The target is a DUF1236 domain-containing protein from Hyphomicrobiales. Its site centres on a largely nonpolar patch formed by Pro81, Phe97, Pro110, Leu111 and Tyr113, bordered by Arg75, Lys84, Asn95 and Asp109 and accompanied by a phenylalanine-rich N-terminal helix.

Target sequence: MCRRFAFLFFAVFFAAGSALAQSNGAAAPPTQKPEAAPRISGEQENKIRHTVRNAKVDHVAKIDIPLRVGAEVPRNLHFYPFPKEVAEIVPEYGNYFYVVAAEKIVVIDPLSYRIVAILPA

The starting design is a helical minibinder of 93 residues: SEEVLELLRELLENLAENFGVENPQEELEALEAIAAAEESDFEYELRVYLLRFFGRKIQRGIVSEAEARRYVDYYAREVMREYEEIMRAERAQ

Predicted structure:
């Protein structure tokens, strides 16, 4: 019962806040880190490769973009979430999705549609 | 639990009201699977669902990337807060 009011109230708050985002554009010095993927160890990378190969997802043979970190992927590209096992081993990638293409694991941020990492498959 | 399922139905109602839902039955089925997940998997499955949901809203031009990031974090936090209360109450039984 009370849960519905809490959800509704917070959703309205976010919409109003977005209208005023400009107020803080010059306030704080930028401590912004680039939106590059966090570094992971070779051991974490090997776990990702093993897990993705075992996931038996469809491989995409054709991505018509440069495979570079920061490149924007087509909006109609179907990408997959990592299995939870990967998120446990590599929590830095828990919010990312992937596609297997051209013998590579292309790691994608589903909210920016940009490549954040490229790993050998 | 039935209370977790009701929590996720309330989430869907809120998402539908604020952002629209093209296929409510598919969304409900996805959330029912999350409600049935092991307790240790719930937060991850919820976050994956929210990322997919808001990724589609970005694709449709309904929200911006910055808004979507805030919405994913907001909904994940609020749902997890209620979920943990439900699970604590059930374990106290």
């Amino acid at each position: 019962m009370c849960r519905r009011f809490a959800f509704l109230f917070f959703a309205v708050f976010f919409a109003a806040g977005s209208a005023l985002a400009q107020s803080n554009g010059a306030a704080a010095p930028p401590t912004q880190k680039p939106e590059a993927a966090p570094r992971i160890s070779g051991e974490q990378e090997n776990k990702i490769r093993h897990t993705v190969r075992n996931a038996k997802v469809d491989h995409v043979a054709k991505i018509d973009i440069p495979l570079r970190v920061g490149a924007e992927v087509p909006r109609n590209l179907h990408f997959y979430p990592f299995p939870k096992e990967v998120a446990e081993i590599v929590p830095e990638y828990g919010n990312y999705f992937y596609v297997v293409a051209a013998e590579k694991i292309v790691v994608i941020d589903p909210l920016s549609y940009r490549i954040v990492a490229i790993l050998p498959a | 639990s039935e209370e977790v399922l009701e929590l996720l139905r309330e989430l869907l109602e809120n998402l539908a009201e604020n952002f629209g839902v093209e296929n409510p039955q598919e969304e409900l089925e996805a959330l029912e699977a999350i409600a049935a997940a092991e307790e240790s998997d719930f937060e991850y499955e919820l976050r994956v669902y929210l990322l997919r949901f808001f990724g589609r809203k970005i694709q449709r031009g309904i929200v911006s990337e910055a808004e979507a990031r805030r919405y994913v974090d907001y909904y994940a936090r609020e749902v997890m807060r209620e979920y943990e209360e439900i699970m604590r109450a059930e374990r106290a039984q």

Every structure and binding outcome here is a prediction, with no experimental measurement behind it. The binder lays helices 3 and 4 against the patch, while helices 1 and 4 meet the target's N-terminal helix. Each step makes swaps in the working design, the best binder so far. Below, residues belong to the binder unless marked as the target's.

The first step is S40P+D41E. Ser40 makes a backbone hydrogen bond to target Lys84, and Asp41 forms a salt bridge with the same lysine. Per the model, the pair probably lowers affinity for the target. Pro40 keeps the hydrogen bond, but Glu41 hardly meets the lysine, suggesting that the longer side chain misplaces its charge. The starting design stays.

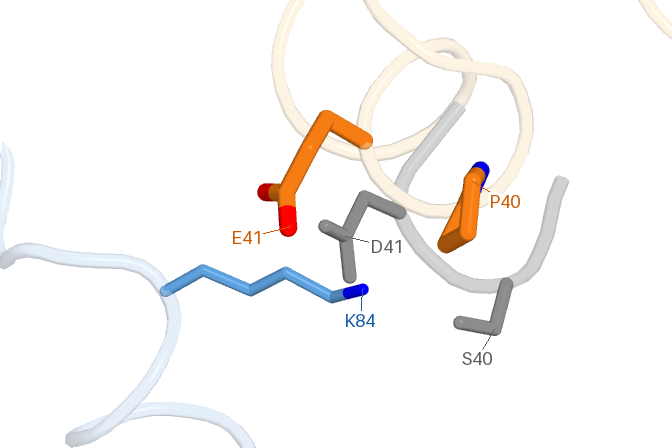
S40P+D41E beside target Lys84, with old side chains gray, new ones orange and target residues blue. The close-ups each come from a single predicted structure, whose polar contacts are dashed; some don't hold up in repeat predictions, and the text doesn't count them.

Next comes L7M+E67I. Leu7 has no lasting contact, and Glu67 rests against target Ser18. The predicted outcome for binding is a decline. The binder shifts, with Met7 reaching target Phe9 and Ile67 grazing target Leu20. These nonpolar contacts apparently fail to compensate for the altered fit.

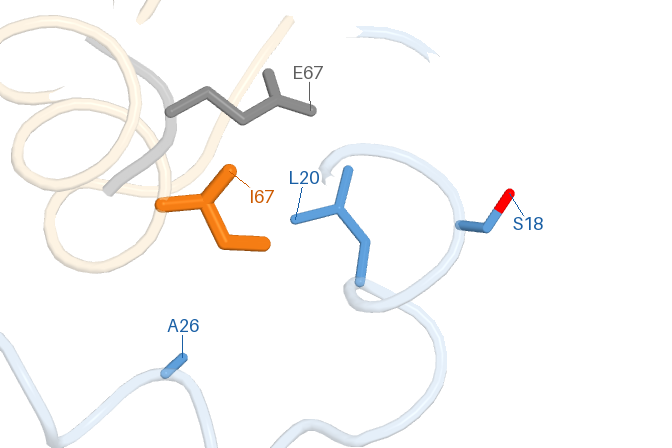
E67I with target Ser18, Leu20 and Ala26.

In E3D+R52E+G55S, the outgoing Glu3 has no regular partner, Arg52 lies against target Pro81 and Phe97, and Gly55 makes a backbone hydrogen bond to target Tyr113. The computed effect on the binder's hold: much tighter.

Asp3 forms a salt bridge with target Arg4, Glu52 stays against target Phe97, and Ser55 hydrogen-bonds to the backbone of target Pro110. Serine adds a small polar group and is less flexible than glycine, which may steady helix 3, although no swap can be credited alone. All three enter the working design.

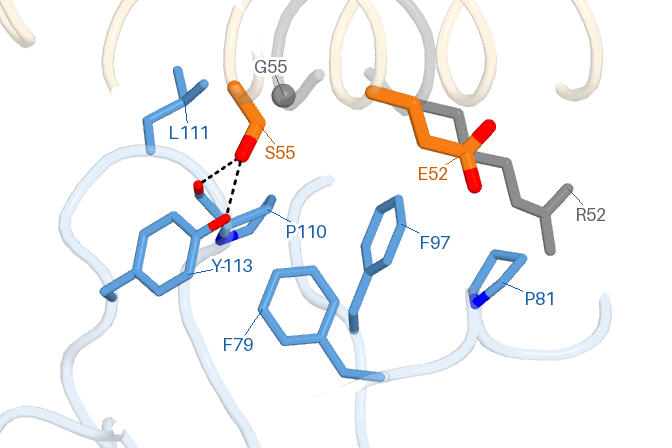
R52E+G55S among target Pro81, Phe97, Pro110 and Tyr113.

The next step is Q59L+E67R+Y71L. At this point Gln59 hydrogen-bonds to target Tyr113, Glu67 is free, and Tyr71 skims target Ala15 and Ala16. The variant's modelled binding is on par with that of the working design, which is retained. In a shifted pose, Leu59 lies against target Arg75 and Tyr113, Arg67 brushes target Phe13, and Leu71 has no partner. New packing may offset the lost hydrogen bonding.

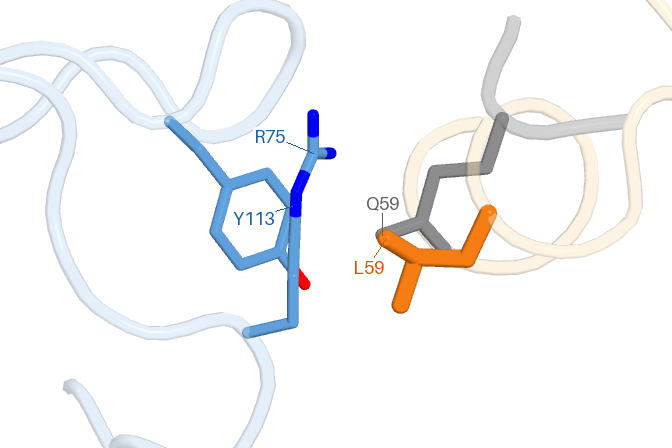
Q59L beside target Arg75 and Tyr113.

S40Y+E52D+I58M alters helix 3, where Ser40 bonds to target Lys84, Glu52 touches target Phe97, and Ile58 touches target Leu111. Per the model, these swaps probably lower affinity sharply. Tyr40 leans on the lysine without the backbone hydrogen bond, the shorter Asp52 no longer reaches the phenylalanine, and Met58 still meets the leucine. Either loss could matter, as could the longer methionine.

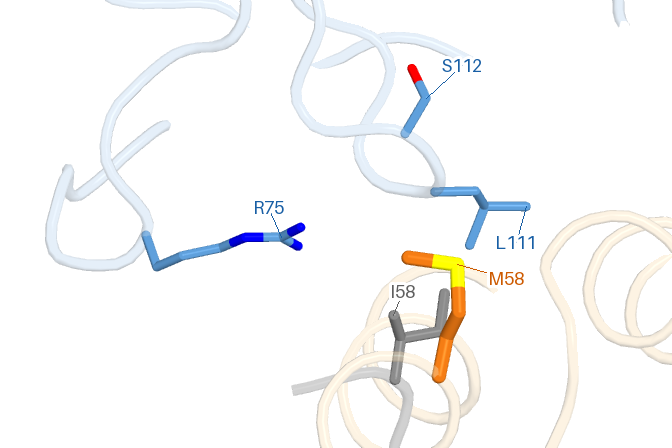
I58M with target Arg75, Leu111 and Ser112.

L7I+E10L+L11W falls in helix 1. Leu7 touches target Phe5, Glu10 hydrogen-bonds to the backbone of target Arg4 and Phe5, and Leu11 grazes target Phe7. The predicted outcome is essentially no change in binding, and the swaps are left behind. The binder shifts, none of the new residues holds a contact, and the Asp3 salt bridge disappears. This edge of the interface therefore seems to contribute little.

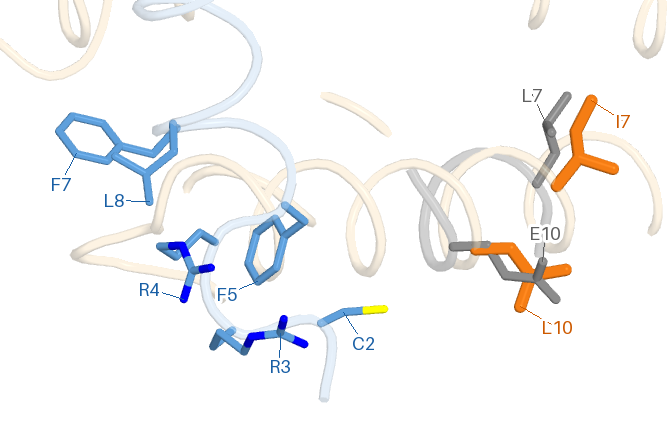
L7I+E10L near target Arg3, Arg4, Phe5 and Phe7.

With S55R+E65S, the binder gives up the serine bonded to target Pro110 and a glutamate that lies on target Leu111 and Ser112, near the like charge of target Asp109. The expected effect on its hold: looser. Arg55 rests on target Phe79 and Pro110 without the serine's hydrogen bond, while Ser65 bonds to the backbone of target Leu111. Removing a repulsion should help, so the bulky arginine is the likelier cause.

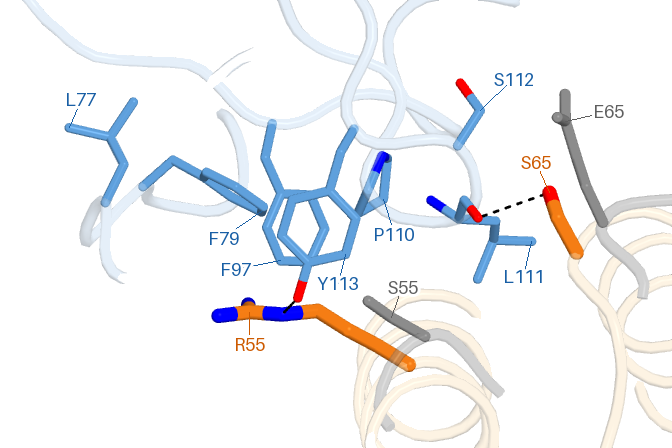
S55R+E65S among target Phe79, Pro110, Leu111 and Ser112.

I58M+Y71L combines swaps seen earlier, replacing the isoleucine on target Leu111 and the tyrosine near target Ala15 and Ala16. This variant's predicted binding is weaker than the working design's. Met58 keeps its contact and Leu71 makes none, while Leu51 loses its contact with target Pro110. Since Y71L was tolerated in other company, methionine may be disturbing the fit of helix 3.

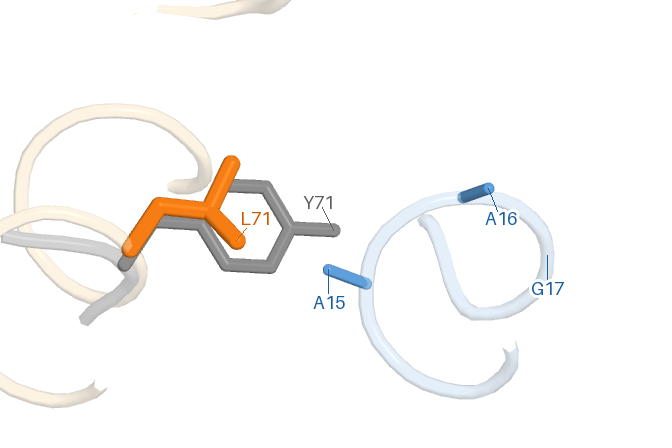
Y71L beside target Ala15, Ala16 and Gly17.

R47H+L51N follows. Arg47 hydrogen-bonds to target Asn95, and Leu51 nestles among target Asn95, Phe97, Pro110 and Leu111. Per the model, the pair probably reduces affinity. The binder shifts and His47 scarcely reaches target Asn95. Asn51 bonds to that residue and still touches target Phe97, but loses the proline and leucine. A polar amide is plausibly a poor substitute for leucine on so greasy a surface.

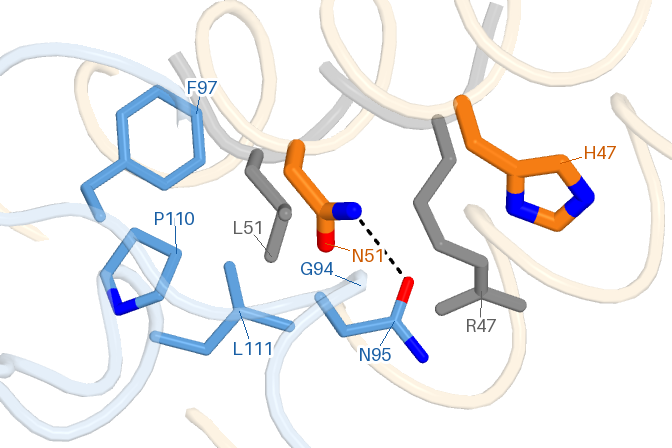
R47H+L51N among target Asn95, Phe97, Pro110 and Leu111.

In A68N+R70F, the original Ala68 sits against target Leu111, while Arg70 has no stable partner. The computed outcome for binding is a steep decline. The variant cannot be placed reliably on the target, so its contacts offer no explanation. Asparagine may be too large and polar for the alanine's space, or the new phenylalanine may favor competing arrangements.

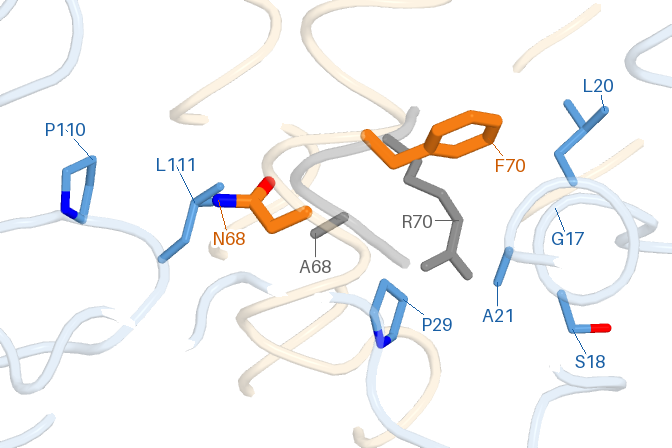
A68N+R70F laid onto the earlier design's pose, with target Ser18, Leu20, Pro110 and Leu111.

N18I+V48L+R81V spans three helices. Asn18 hydrogen-bonds to the backbone of target Ala11, Val48 rests on target Pro81, and Arg81 brushes target Phe7. The modelled effect on the binder's hold: far looser. Ile18 and Val81 make no lasting contacts, whereas Leu48 touches both target Pro81 and Phe97. The lost hydrogen bond or crowding by the larger leucine could be responsible.

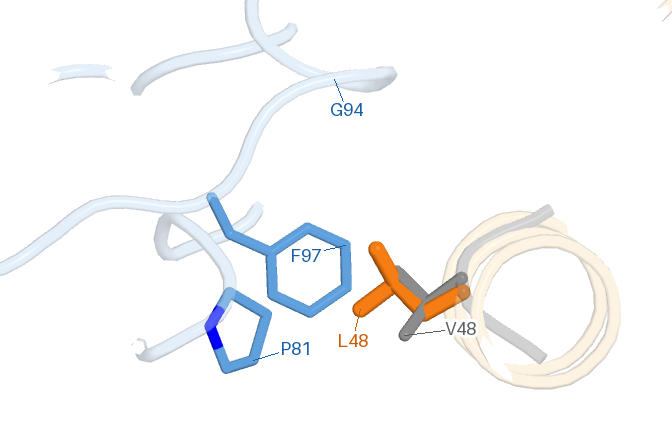
V48L with target Pro81, Gly94 and Phe97.

The next swaps are D3S+Y44L+R70L. Asp3 pairs with target Arg4, and Arg70 is free. Tyr44 hydrogen-bonds to the backbone of target Phe82 while lying against target Lys84, Ala87 and Gly94. Predicted binding for this variant is much weaker than for the working design.

The binder adopts a different pose, with Ser3 and Leu44 out of contact and Leu70 on target Phe79, Phe97, Pro110 and Tyr113. A reasonable reading is that losing the tyrosine's ring and hydroxyl removes an anchor, while the exposed Leu70 draws another face of the binder onto the patch.

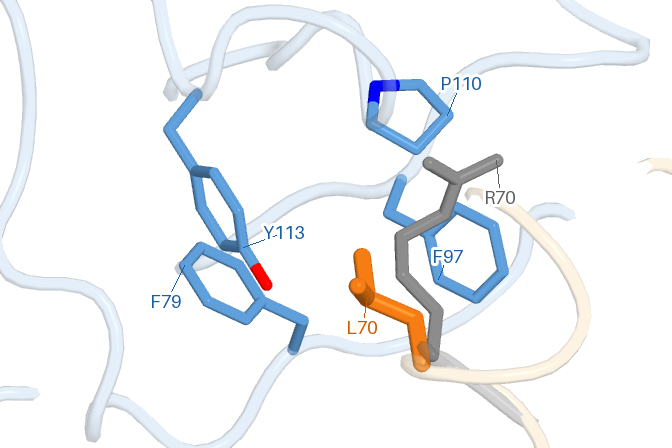
R70L with target Phe79, Phe97, Pro110 and Tyr113, the old binder laid onto the new pose.

E10D+I58V shortens both Glu10, which lies along target Arg3, Arg4 and Phe5, and Ile58, which meets target Leu111. Per the model, the pair probably boosts affinity. Asp10 now rests on target Phe7, and Val58 only grazes the leucine. Ser55 gains packing against target Pro110, and Gln59 switches its hydrogen bond from target Tyr113 to target Arg75. The smaller valine may let helix 3 settle better, though its effect is not isolated. Both swaps join the working design.

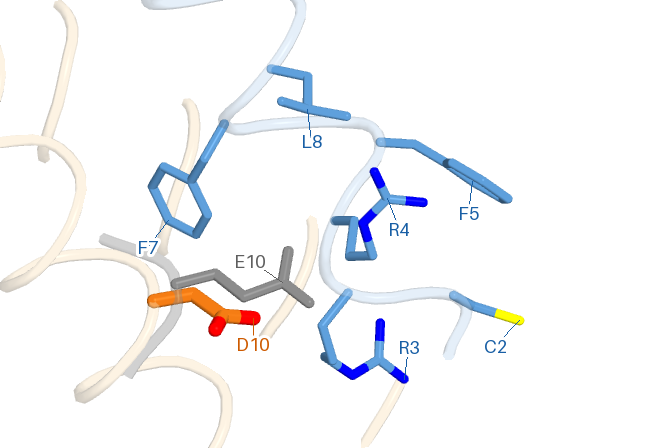
E10D near target Arg3, Arg4, Phe5 and Phe7.

Before N14A+E27D+E65A, Asn14 lightly touches target Phe10, Glu27 has no partner, and Glu65 lies on target Leu111 and Ser112. The predicted outcome is no real change in binding, so the working design stands. In a shifted pose, Ala14 meets target Leu8, Asp27 remains free, and Ala65 keeps the packing without a charge near target Asp109. That repulsion appears to cost little.

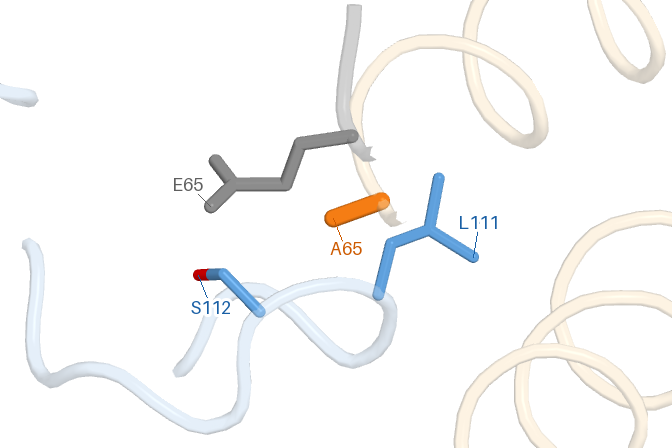
E65A beside target Leu111 and Ser112.

Q59N+E78A replaces Gln59, which bonds to target Arg75 and touches target Tyr113, and the unengaged Glu78. The computed effect on the binder's hold: neither tighter nor looser. Asn59 touches the arginine without bonding, and Ala78 meets target Phe7. Ser55 gains a hydrogen bond to target Tyr113 as Arg47 loses its own to target Asn95. Gains and losses seem to cancel, and neither swap is kept.

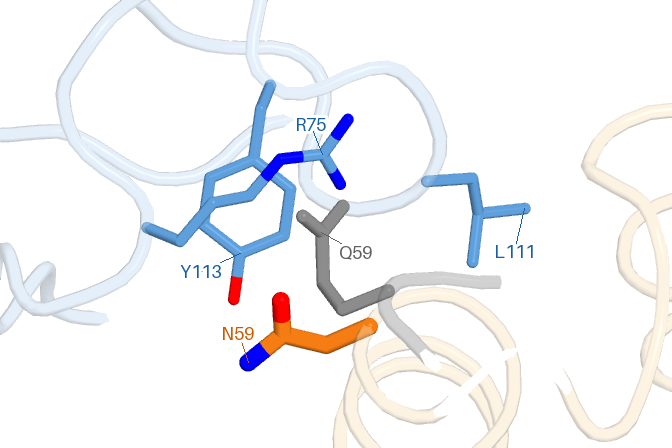
Q59N with target Arg75, Leu111 and Tyr113.

N14A+Q59N again replaces the asparagine near target Phe10 and the glutamine against target Arg75 and Tyr113. This variant's predicted binding is about equal to that of the working design, which stays. The binder shifts, Ala14 has no partner, and Asn59 hydrogen-bonds to both target Arg75 and Tyr113. Either amide length appears acceptable here.

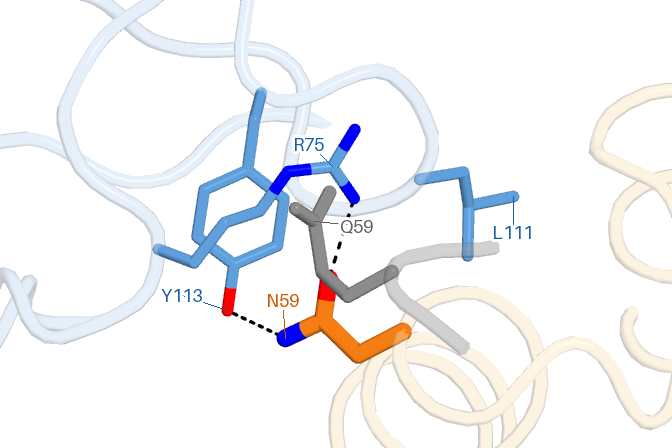
Q59N, here from N14A+Q59N, beside target Arg75, Leu111 and Tyr113.

The best design overall carries E3D+E10D+R52E+G55S+I58V and is predicted to bind far better than the start, with a confidently modelled interface.

Its sequence: SEDVLELLRDLLENLAENFGVENPQEELEALEAIAAAEESDFEYELRVYLLEFFSRKVQRGIVSEAEARRYVDYYAREVMREYEEIMRAERAQ

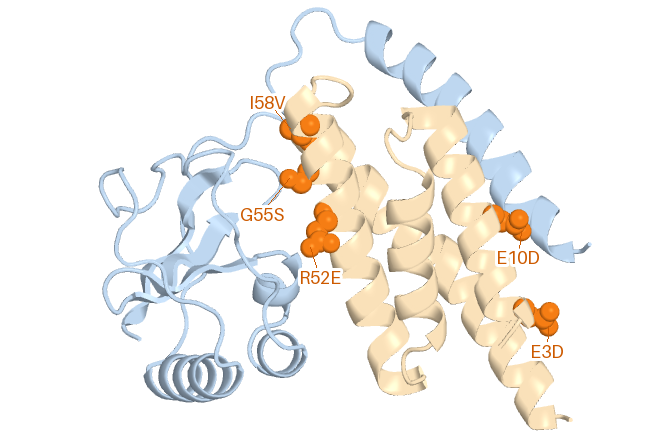
The whole final complex, with the target pale blue, the binder pale orange and side chains that differ from the start as orange spheres.

The predictions favor a binder whose helix 3 fits closely on the nonpolar patch, although the swaps came in groups and individual roles remain inferences. Tyr44 supplies a ring and a hydrogen bond to the backbone of target Phe82, Val48 a compact contact with target Pro81, and Leu51 a hydrophobic cover for target Phe97, Pro110 and Leu111. Glutamate suits position 52, a small hydrogen-bonding serine 55, and valine 58, with the small Ala68 against target Leu111. Around this core, Asp41 pairs with target Lys84, Arg47 with target Asn95, and Arg69 with target Asp109.

Positions 10, 14, 59 and 65 accept varied side chains. The predictions argue against extra bulk at 48, 55, 58 or 68, a polar residue at 51, loss of Tyr44, disturbance of Ser40 and Asp41, and an exposed hydrophobic residue at 70.